Designing a minibinder against a 4'-phosphopantetheinyl transferase domain

A phenylalanine on a target loop lay amid the binding site, flanked by a hydrophobic stretch of sheet and a helix. The target was a 4'-phosphopantetheinyl transferase N-terminal domain-containing protein from Pseudomonadota, and the binder was a helical protein of 80 residues. All structures and binding effects described here were computed predictions, not measurements.

Target sequence: MQKKSSSSYHAEQVLATMLPSPPFYFEICDTPKDQRALHKSELSLITGASIKRQQDFCTGRFCAHQVLEKMGYKDIPLLADQYGAPLWPSGITGSISHSGGKAAAVAVQKKTFAH

Starting binder: SREEFSKKVFKKYDEKLEKAKTLKDFERIGFSLMLVAKEYNLIKEGKKFAKKLLKKAKENGFKELAFFAIFYERFYRNLN

Here is the predicted structure of the unmutated complex.
């Protein structure tokens, strides 16, 4: 049975890492995007989707690509799993959200949480 | 335990929120919360804290920011 003190120590290290010198990147995009913002490999992800859903998806992916570029990952397609969650590059975890023609993306190296 | 872990996490977030003053402070807390809540499966607790974060940000004059609207209404409601 793993100890409570191990979990407590891990949480304090995560929070200390995230605040004084945050290793994560984020972007907020408030201009709706269309298919021209997508990587060619991402186009199939919106096949058959409504125009509104396509716009939300494109805006989210544009924002995520800006975040990935800040992390040194240029021109990398961001595909999706069976639940629609983004398949981030190896060693990276992140999230994308959209609302009202706007989007936000955030990402961080997974090693931030490994300790 | 998970309960003890959750309490320690959000106690630290309360401390950070109490010191927040600038737009960048609130943005960093909000995005940090999104990552931590997702990583450790604290989505319900994260949603509760997000309401507190938004209220505090409004008290400091940041109530119309696109980040907070996206963070509060969309990210936690539709997280996966």
């Amino acid at each position: 049975m793993q100890k409570k003190s191990s979990s407590s120590y891990h949480a304090e290290q995560v929070l200390a890492t995230m605040l004084p010198s945050p290793p994560f990147y984020f972007e907020i995009c408030d201009t709706p995007k269309d298919q021209r913002a997508l990587h060619k490999s991402e186009l199939s992800l919106i096949t058959g989707a409504s125009i509104k859903r396509q716009q939300d998806f494109c805006t989210g992916r544009f924002c995520a690509h800006q975040v990935l570029e800040k992390m040194g990952y240029k021109d990398i397609p961001l595909l999706a799993d069976q639940y629609g969650a983004p398949l981030w590059p190896s060693g990276i975890t992140g999230s994308i959200s959209h609302s009202g023609g706007k989007a936000a993306a955030v990402a961080v190296q997974k090693k931030t949480f490994a300790h | 335990s998970r309960e003890e872990f959750s309490k320690k996490v959000f106690k630290k977030y309360d401390e950070k929120l109490e010191k927040a003053k600038t737009l960048k402070d609130f943005e960093r807390i909000g995005f940090s919360l999104m990552l931590v809540a997702k990583e450790y499966n604290l989505i319900k607790e994260g949603k509760k804290f997000a309401k507190k974060l938004l209220k505090k940000a409004k008290e400091n004059g940041f109530k119309e920011l696109a980040f907070f609207a996206i963070f509060y209404e969309r990210f936690y409601r539709n997280l996966n």

The binder's helix 2 crossed that phenylalanine, Phe24, and the sheet, while helix 1 lay along the target's helix and helix 4 met the strands farther over. Each candidate was made from, and compared with, the template: the best design so far. Edited residues always belong to the binder, and the residues they touch to the target.

1. V9L+F67I changed Val9 in helix 1, which grazed the target's Leu15, and Phe67 in helix 4, which grazed Ile28. The modelled interaction got weaker. No reliable pose emerged, and the light original contacts offered little explanation.

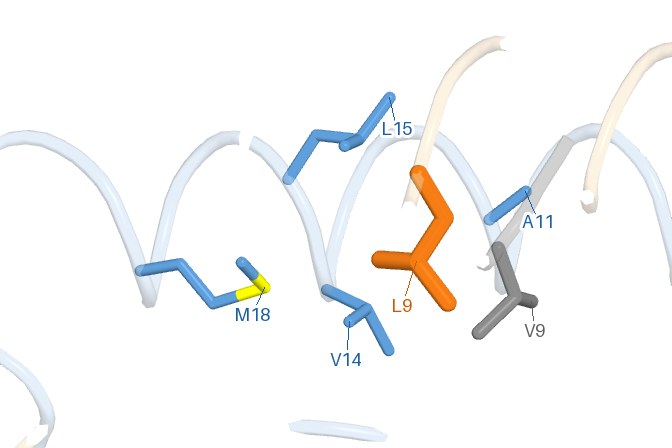
V9L near target Ala11, Val14, Leu15 and Met18, with the old side chain gray, the new one orange and target residues blue. Dashes in these pictures mark polar contacts in a single prediction; some don't hold up in repeat predictions, and the text doesn't count them.

2. L35M+V36S altered neighbours in helix 2: Leu35 rested on the target's Met18, Phe24, Val106 and Val108, while Val36 brushed Val14 and Phe113. The pair was predicted to weaken binding. The model could not place it with confidence; flexible methionine and polar serine may have suited this greasy surface less well.

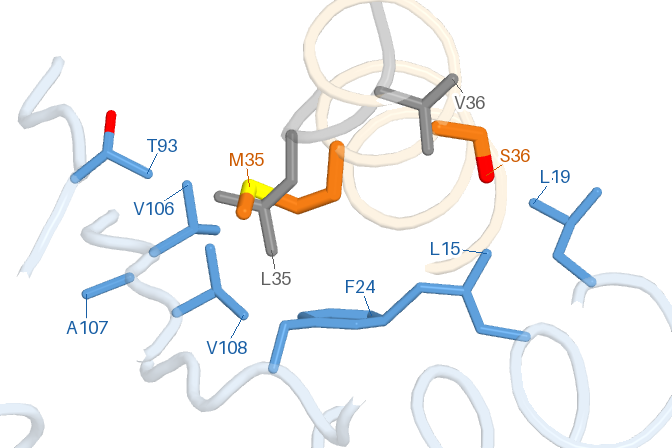
L35M+V36S with target Leu15, Leu19, Phe24, Val106 and Val108.

3. Y13L+F31L replaced Tyr13, lightly touching the target's Leu15, and Phe31 in helix 2, nestled against Phe24, Phe26, Ile28, Ala104 and Val106. By the model, this candidate was less likely to bind. Its position was uncertain, perhaps because leucine could not cover the patch the ring had spanned.

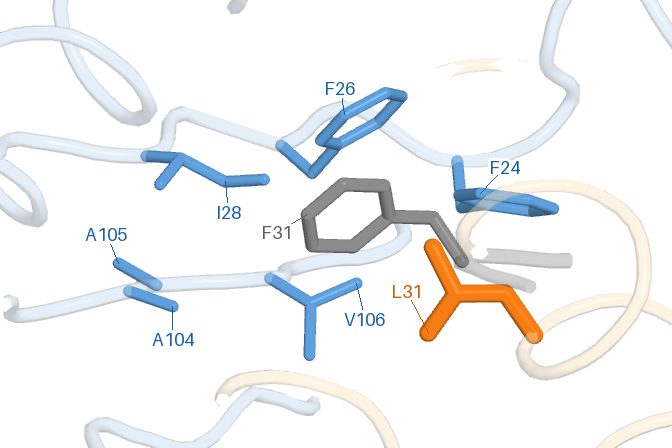
F31L with target Phe24, Phe26, Ile28 and Val106.

4. L35F+R74Y put aromatic rings in place of Leu35, in its hydrophobic seat, and Arg74 in helix 4, just reaching the target's Ser97. The modelled interaction weakened. No dependable pose was found. Leucine's seat may not have accommodated a rigid ring, though either edit could have been responsible.

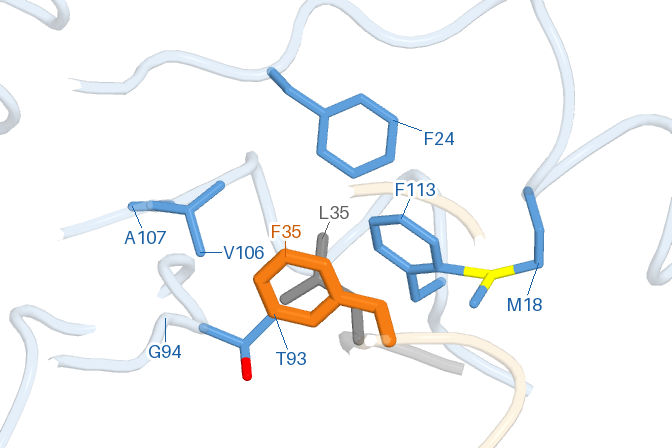
L35F with target Met18, Phe24, Val106 and Phe113.

5. K38A+E39Y changed two helix 2 residues: Lys38 hydrogen-bonded to the backbone of the target's Gly94, and Glu39 leaned on Phe113. These edits were predicted to weaken binding. The complex was poorly defined, but alanine's side chain cannot donate a hydrogen bond, a plausible cost.

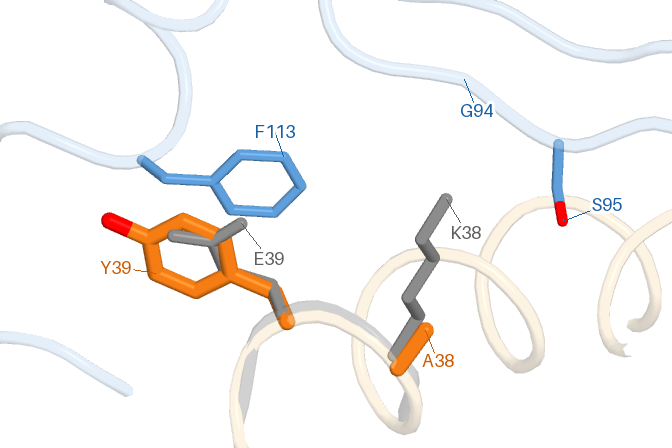
K38A+E39Y, laid onto the earlier design's pose, with target Gly94, Ser95 and Phe113.

6. E4K+Y13F reversed the charge of Glu4, which had no lasting target contact, and removed the hydroxyl from Tyr13, near the target's Leu15. Binding became less likely, by the model. There was no trustworthy pose, and the old contacts did not reveal why.

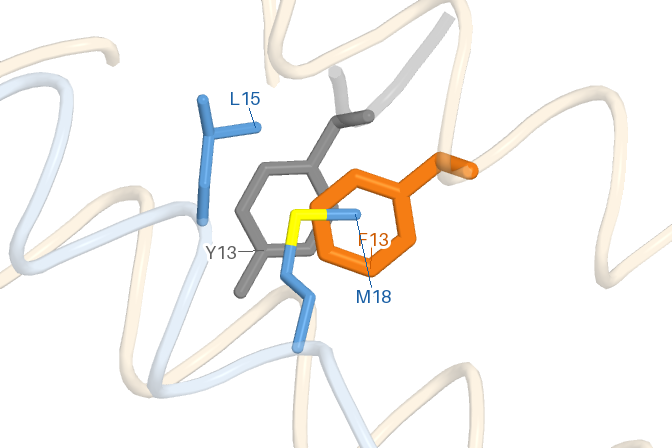
Y13F with target Leu15 and Met18.

7. F31V+R74T shortened Phe31, on the hydrophobic patch, and Arg74, at the edge of the target's Ser97. The modelled interaction was weaker. The binder could not be reliably positioned. Valine probably left much of the patch uncovered, and like threonine it is poorly suited to helices.

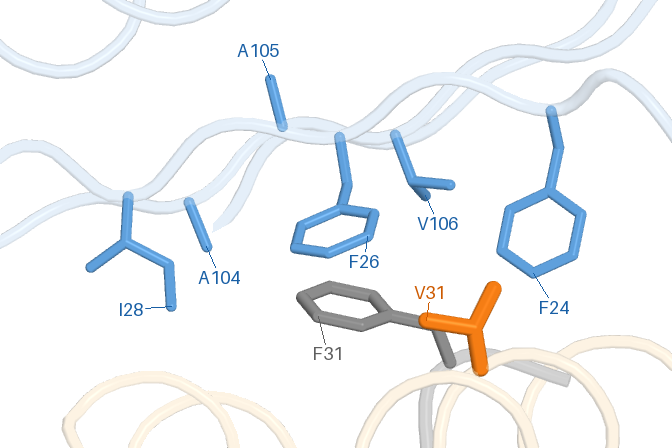
F31V with target Phe24, Phe26, Ile28 and Val106.

8. E27N+L35Y changed Glu27 in helix 2, which skimmed the target's Phe26 and Ile28, and the well-packed Leu35. This candidate was less likely to bind, by the model. Again no pose was convincing; tyrosine's bulk and hydroxyl may have fitted badly among nonpolar residues.

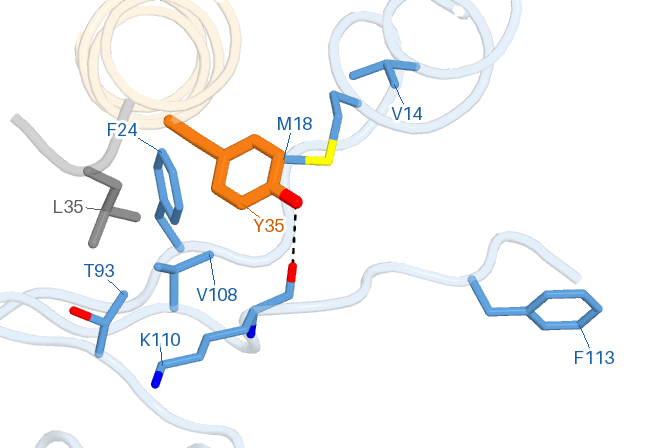
L35Y with target Met18, Phe24, Val108 and Phe113.

9. R28Y+M34I edited Arg28, lying against the target's Pro22 and Phe24, and Met34, against Val106, both in helix 2. The modelled interaction got much stronger, and this candidate became the template. Tyr28 kept both partners and added Phe26, whereas Ile34 only brushed Ser95 and Val106. An aromatic ring probably suited the proline and phenylalanines better than a charged chain, although the edits were not tested separately.

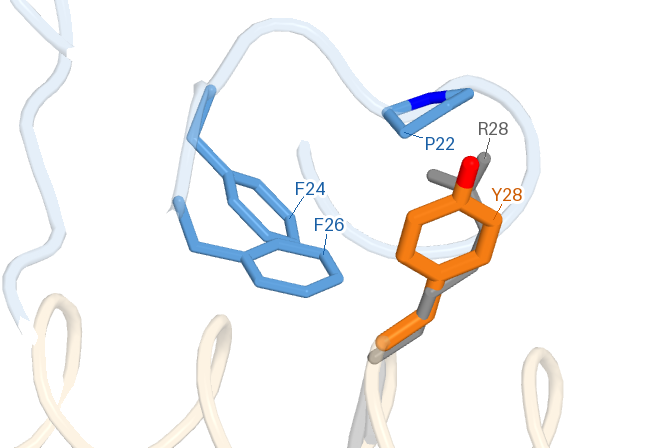
R28Y with target Pro22, Phe24 and Phe26.

10. F5Y+F67Y added hydroxyls to Phe5 in helix 1, then resting on the target's His10 and Ala11, and Phe67, then on Lys102. The pair was predicted to weaken binding. Tyr5 met Met18 instead and Tyr67 met Ile28, while the binder's Tyr40 lost Val14 and its Arg74 lost a hydrogen bond to the His98 backbone. The hydroxyls may have forced a less favorable arrangement.

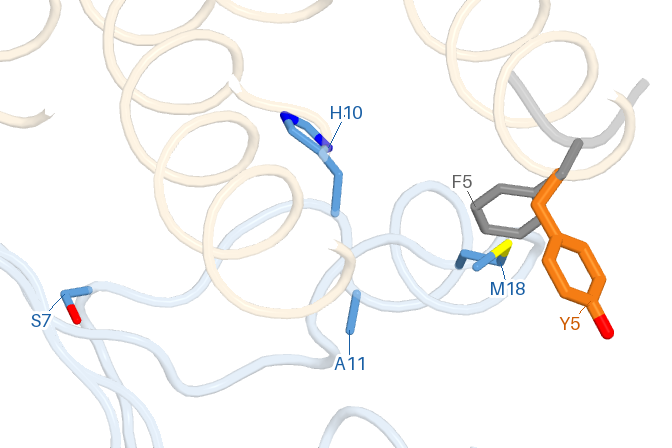
F5Y with target Ser7, His10, Ala11 and Met18.

11. K12L+L65A replaced Lys12 in helix 1, which lay on the target's Leu15, and Leu65, a loop residue without steady target contact. By the model, the candidate was more likely to bind, so both edits were carried forward. Leu12 still met Leu15, and Ala65 made no steady contact. The binder's Lys8 and Val9 gained Ala11 and its Val36 gained Val14, though its Lys16 lost Leu19. Pairing leucine with leucine plausibly helped helix 1 settle, but the loop edit may also have contributed.

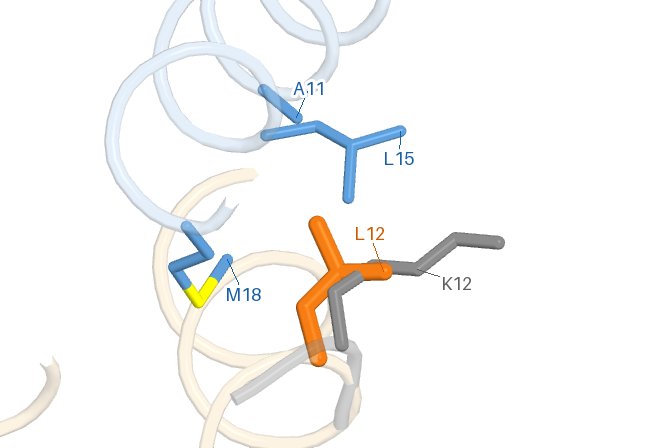
K12L with target Ala11, Leu15 and Met18.

12. F49L+F62Y changed Phe49 in helix 3 and Phe62 in a loop, neither in steady contact with the target. The modelled interaction got stronger, making this the new template. The replacements formed no steady contacts either, so the interface did not explain the gain; an effect on the binder's own fold was possible.

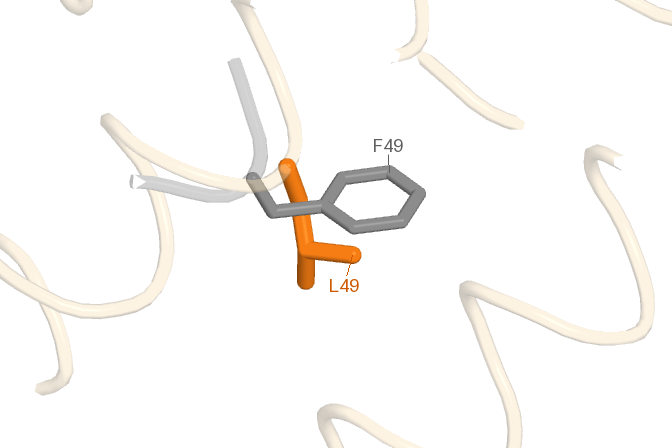
F49L, with no target residue close enough to be drawn.

13. E4K+L35Y combined edits at Glu4, now hydrogen-bonded to the target's Ser5, and Leu35, still on Met18, Phe24, Val106 and Val108. They were predicted to weaken binding greatly. No reliable pose remained. Each edit had already appeared in a losing pair, so crowding at position 35 and loss of the hydrogen bond were both plausible causes.

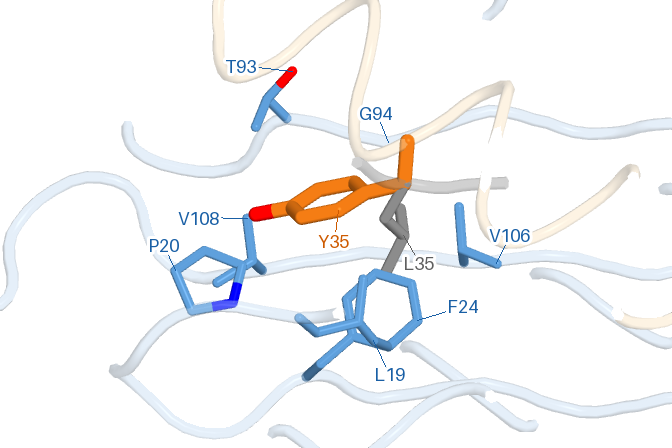
L35Y with target Leu19, Phe24, Val106 and Val108.

14. K8A+F67R replaced Lys8 in helix 1, which lay along the target's Ser8 and Ala11 and formed a salt bridge with Glu12, and Phe67, now on Ile28. The candidate was far less likely to bind, by the model. The pose shifted, with Ala8 only grazing Ala11 and Leu15. Arg67 kept Ile28 and formed a salt bridge with Asp30, which apparently could not offset the lost bridge and rearranged helix 1 contacts.

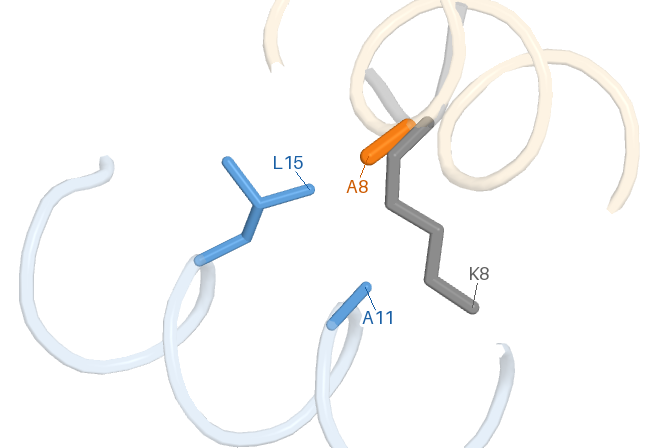
K8A, with the old binder laid onto the new pose, beside target Ala11 and Leu15.

15. Y28E+F67N put polar side chains in place of Tyr28, on the target's Pro22 and Phe26, and Phe67, on Ile28. The modelled interaction became much weaker. The binder moved: Glu28 scarcely reached Pro22 and Phe26, and Asn67 only brushed Lys102. The binder's Phe71 and Phe75 found new contacts on the sheet, but losing both rings from nonpolar surfaces probably cost more.

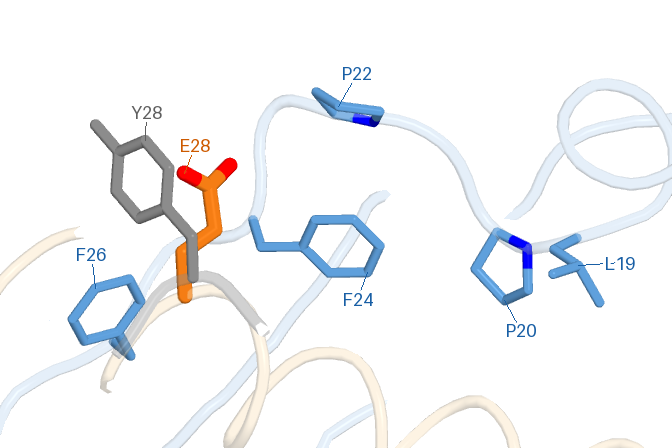
Y28E with target Pro22, Phe24 and Phe26.

16. F31L+A66S changed Phe31, on its hydrophobic patch, and Ala66 in helix 4, against the target's Lys102. The prediction was for much weaker binding. Leu31 kept Phe24, Phe26 and Val106 but no longer reached Ile28 or Ala104, while Ser66 hydrogen-bonded to Asp30. This supported the inference that the patch needed phenylalanine's breadth.

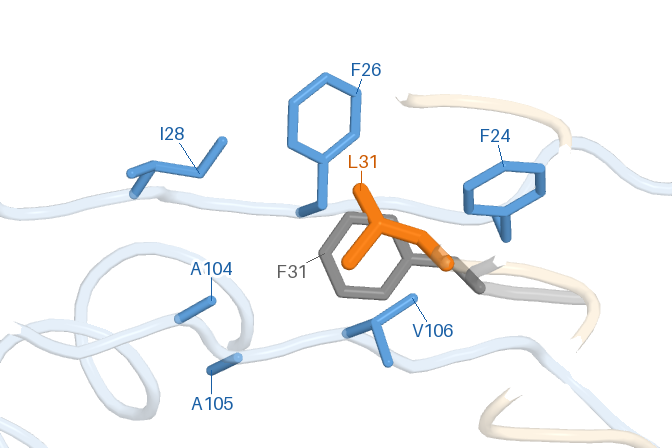
F31L with target Phe24, Phe26, Ile28, Ala104 and Val106.

17. I34M+A69P restored methionine at Ile34, which grazed the target's Ser95 and Val106, and replaced Ala69 in helix 4, barely reaching Ser99. Binding was far less likely, by the model. Met34 rested on Val106 and Pro69 still grazed Ser99, but the binder's Ser1, Phe5 and Val9 lost contacts with the target's helix. Proline, lacking a backbone NH, may have distorted helix 4, though the methionine could not be excluded as a cause.

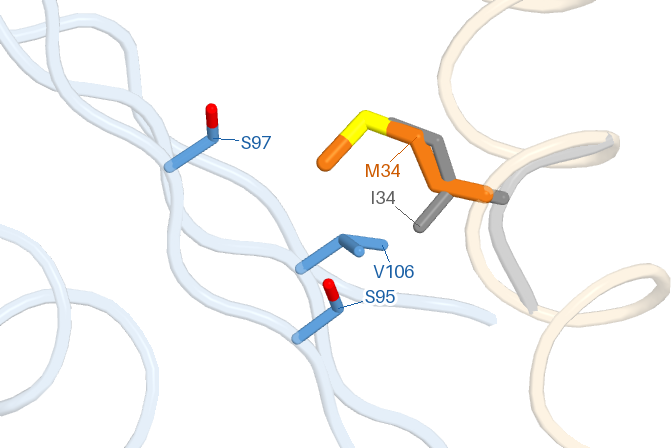
I34M with target Ser95, Ser97 and Val106.

The best design was candidate 12, carrying K12L+R28Y+M34I+F49L+F62Y+L65A. Its modelled interaction was much stronger than that of the starting binder, and its interface was predicted with confidence.

Final binder: SREEFSKKVFKLYDEKLEKAKTLKDFEYIGFSLILVAKEYNLIKEGKKLAKKLLKKAKENGYKEAAFFAIFYERFYRNLN

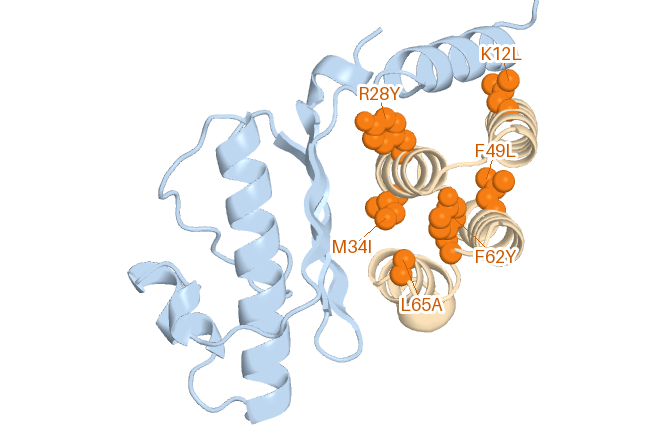
The final complex, with the target pale blue, the binder pale orange and side chains that differ from the start as orange spheres.

Because edits came in pairs, preferences at single positions remain inferences. The predictions favor a hydrophobic helix 2 around the target's Phe24: tyrosine at binder position 28 against Pro22 and Phe26, phenylalanine at 31 reaching Ile28 and Ala104, and leucine at 35 among Met18, Val106 and Val108. Isoleucine at 34 accompanied the largest gain, and Lys38 supplied a hydrogen bond to the target's Gly94.

On helix 1, the predictions favor phenylalanine at 5, lysine at 8 to pair with the target's Glu12, and leucine at 12 against Leu15. On helix 4, they favor keeping Phe67 beside the target's Ile28. They argue against smaller residues at 31, rings or methionine at 35, charge at 28 and proline within helix 4, and against trading established packing for a new polar contact with the target's Asp30.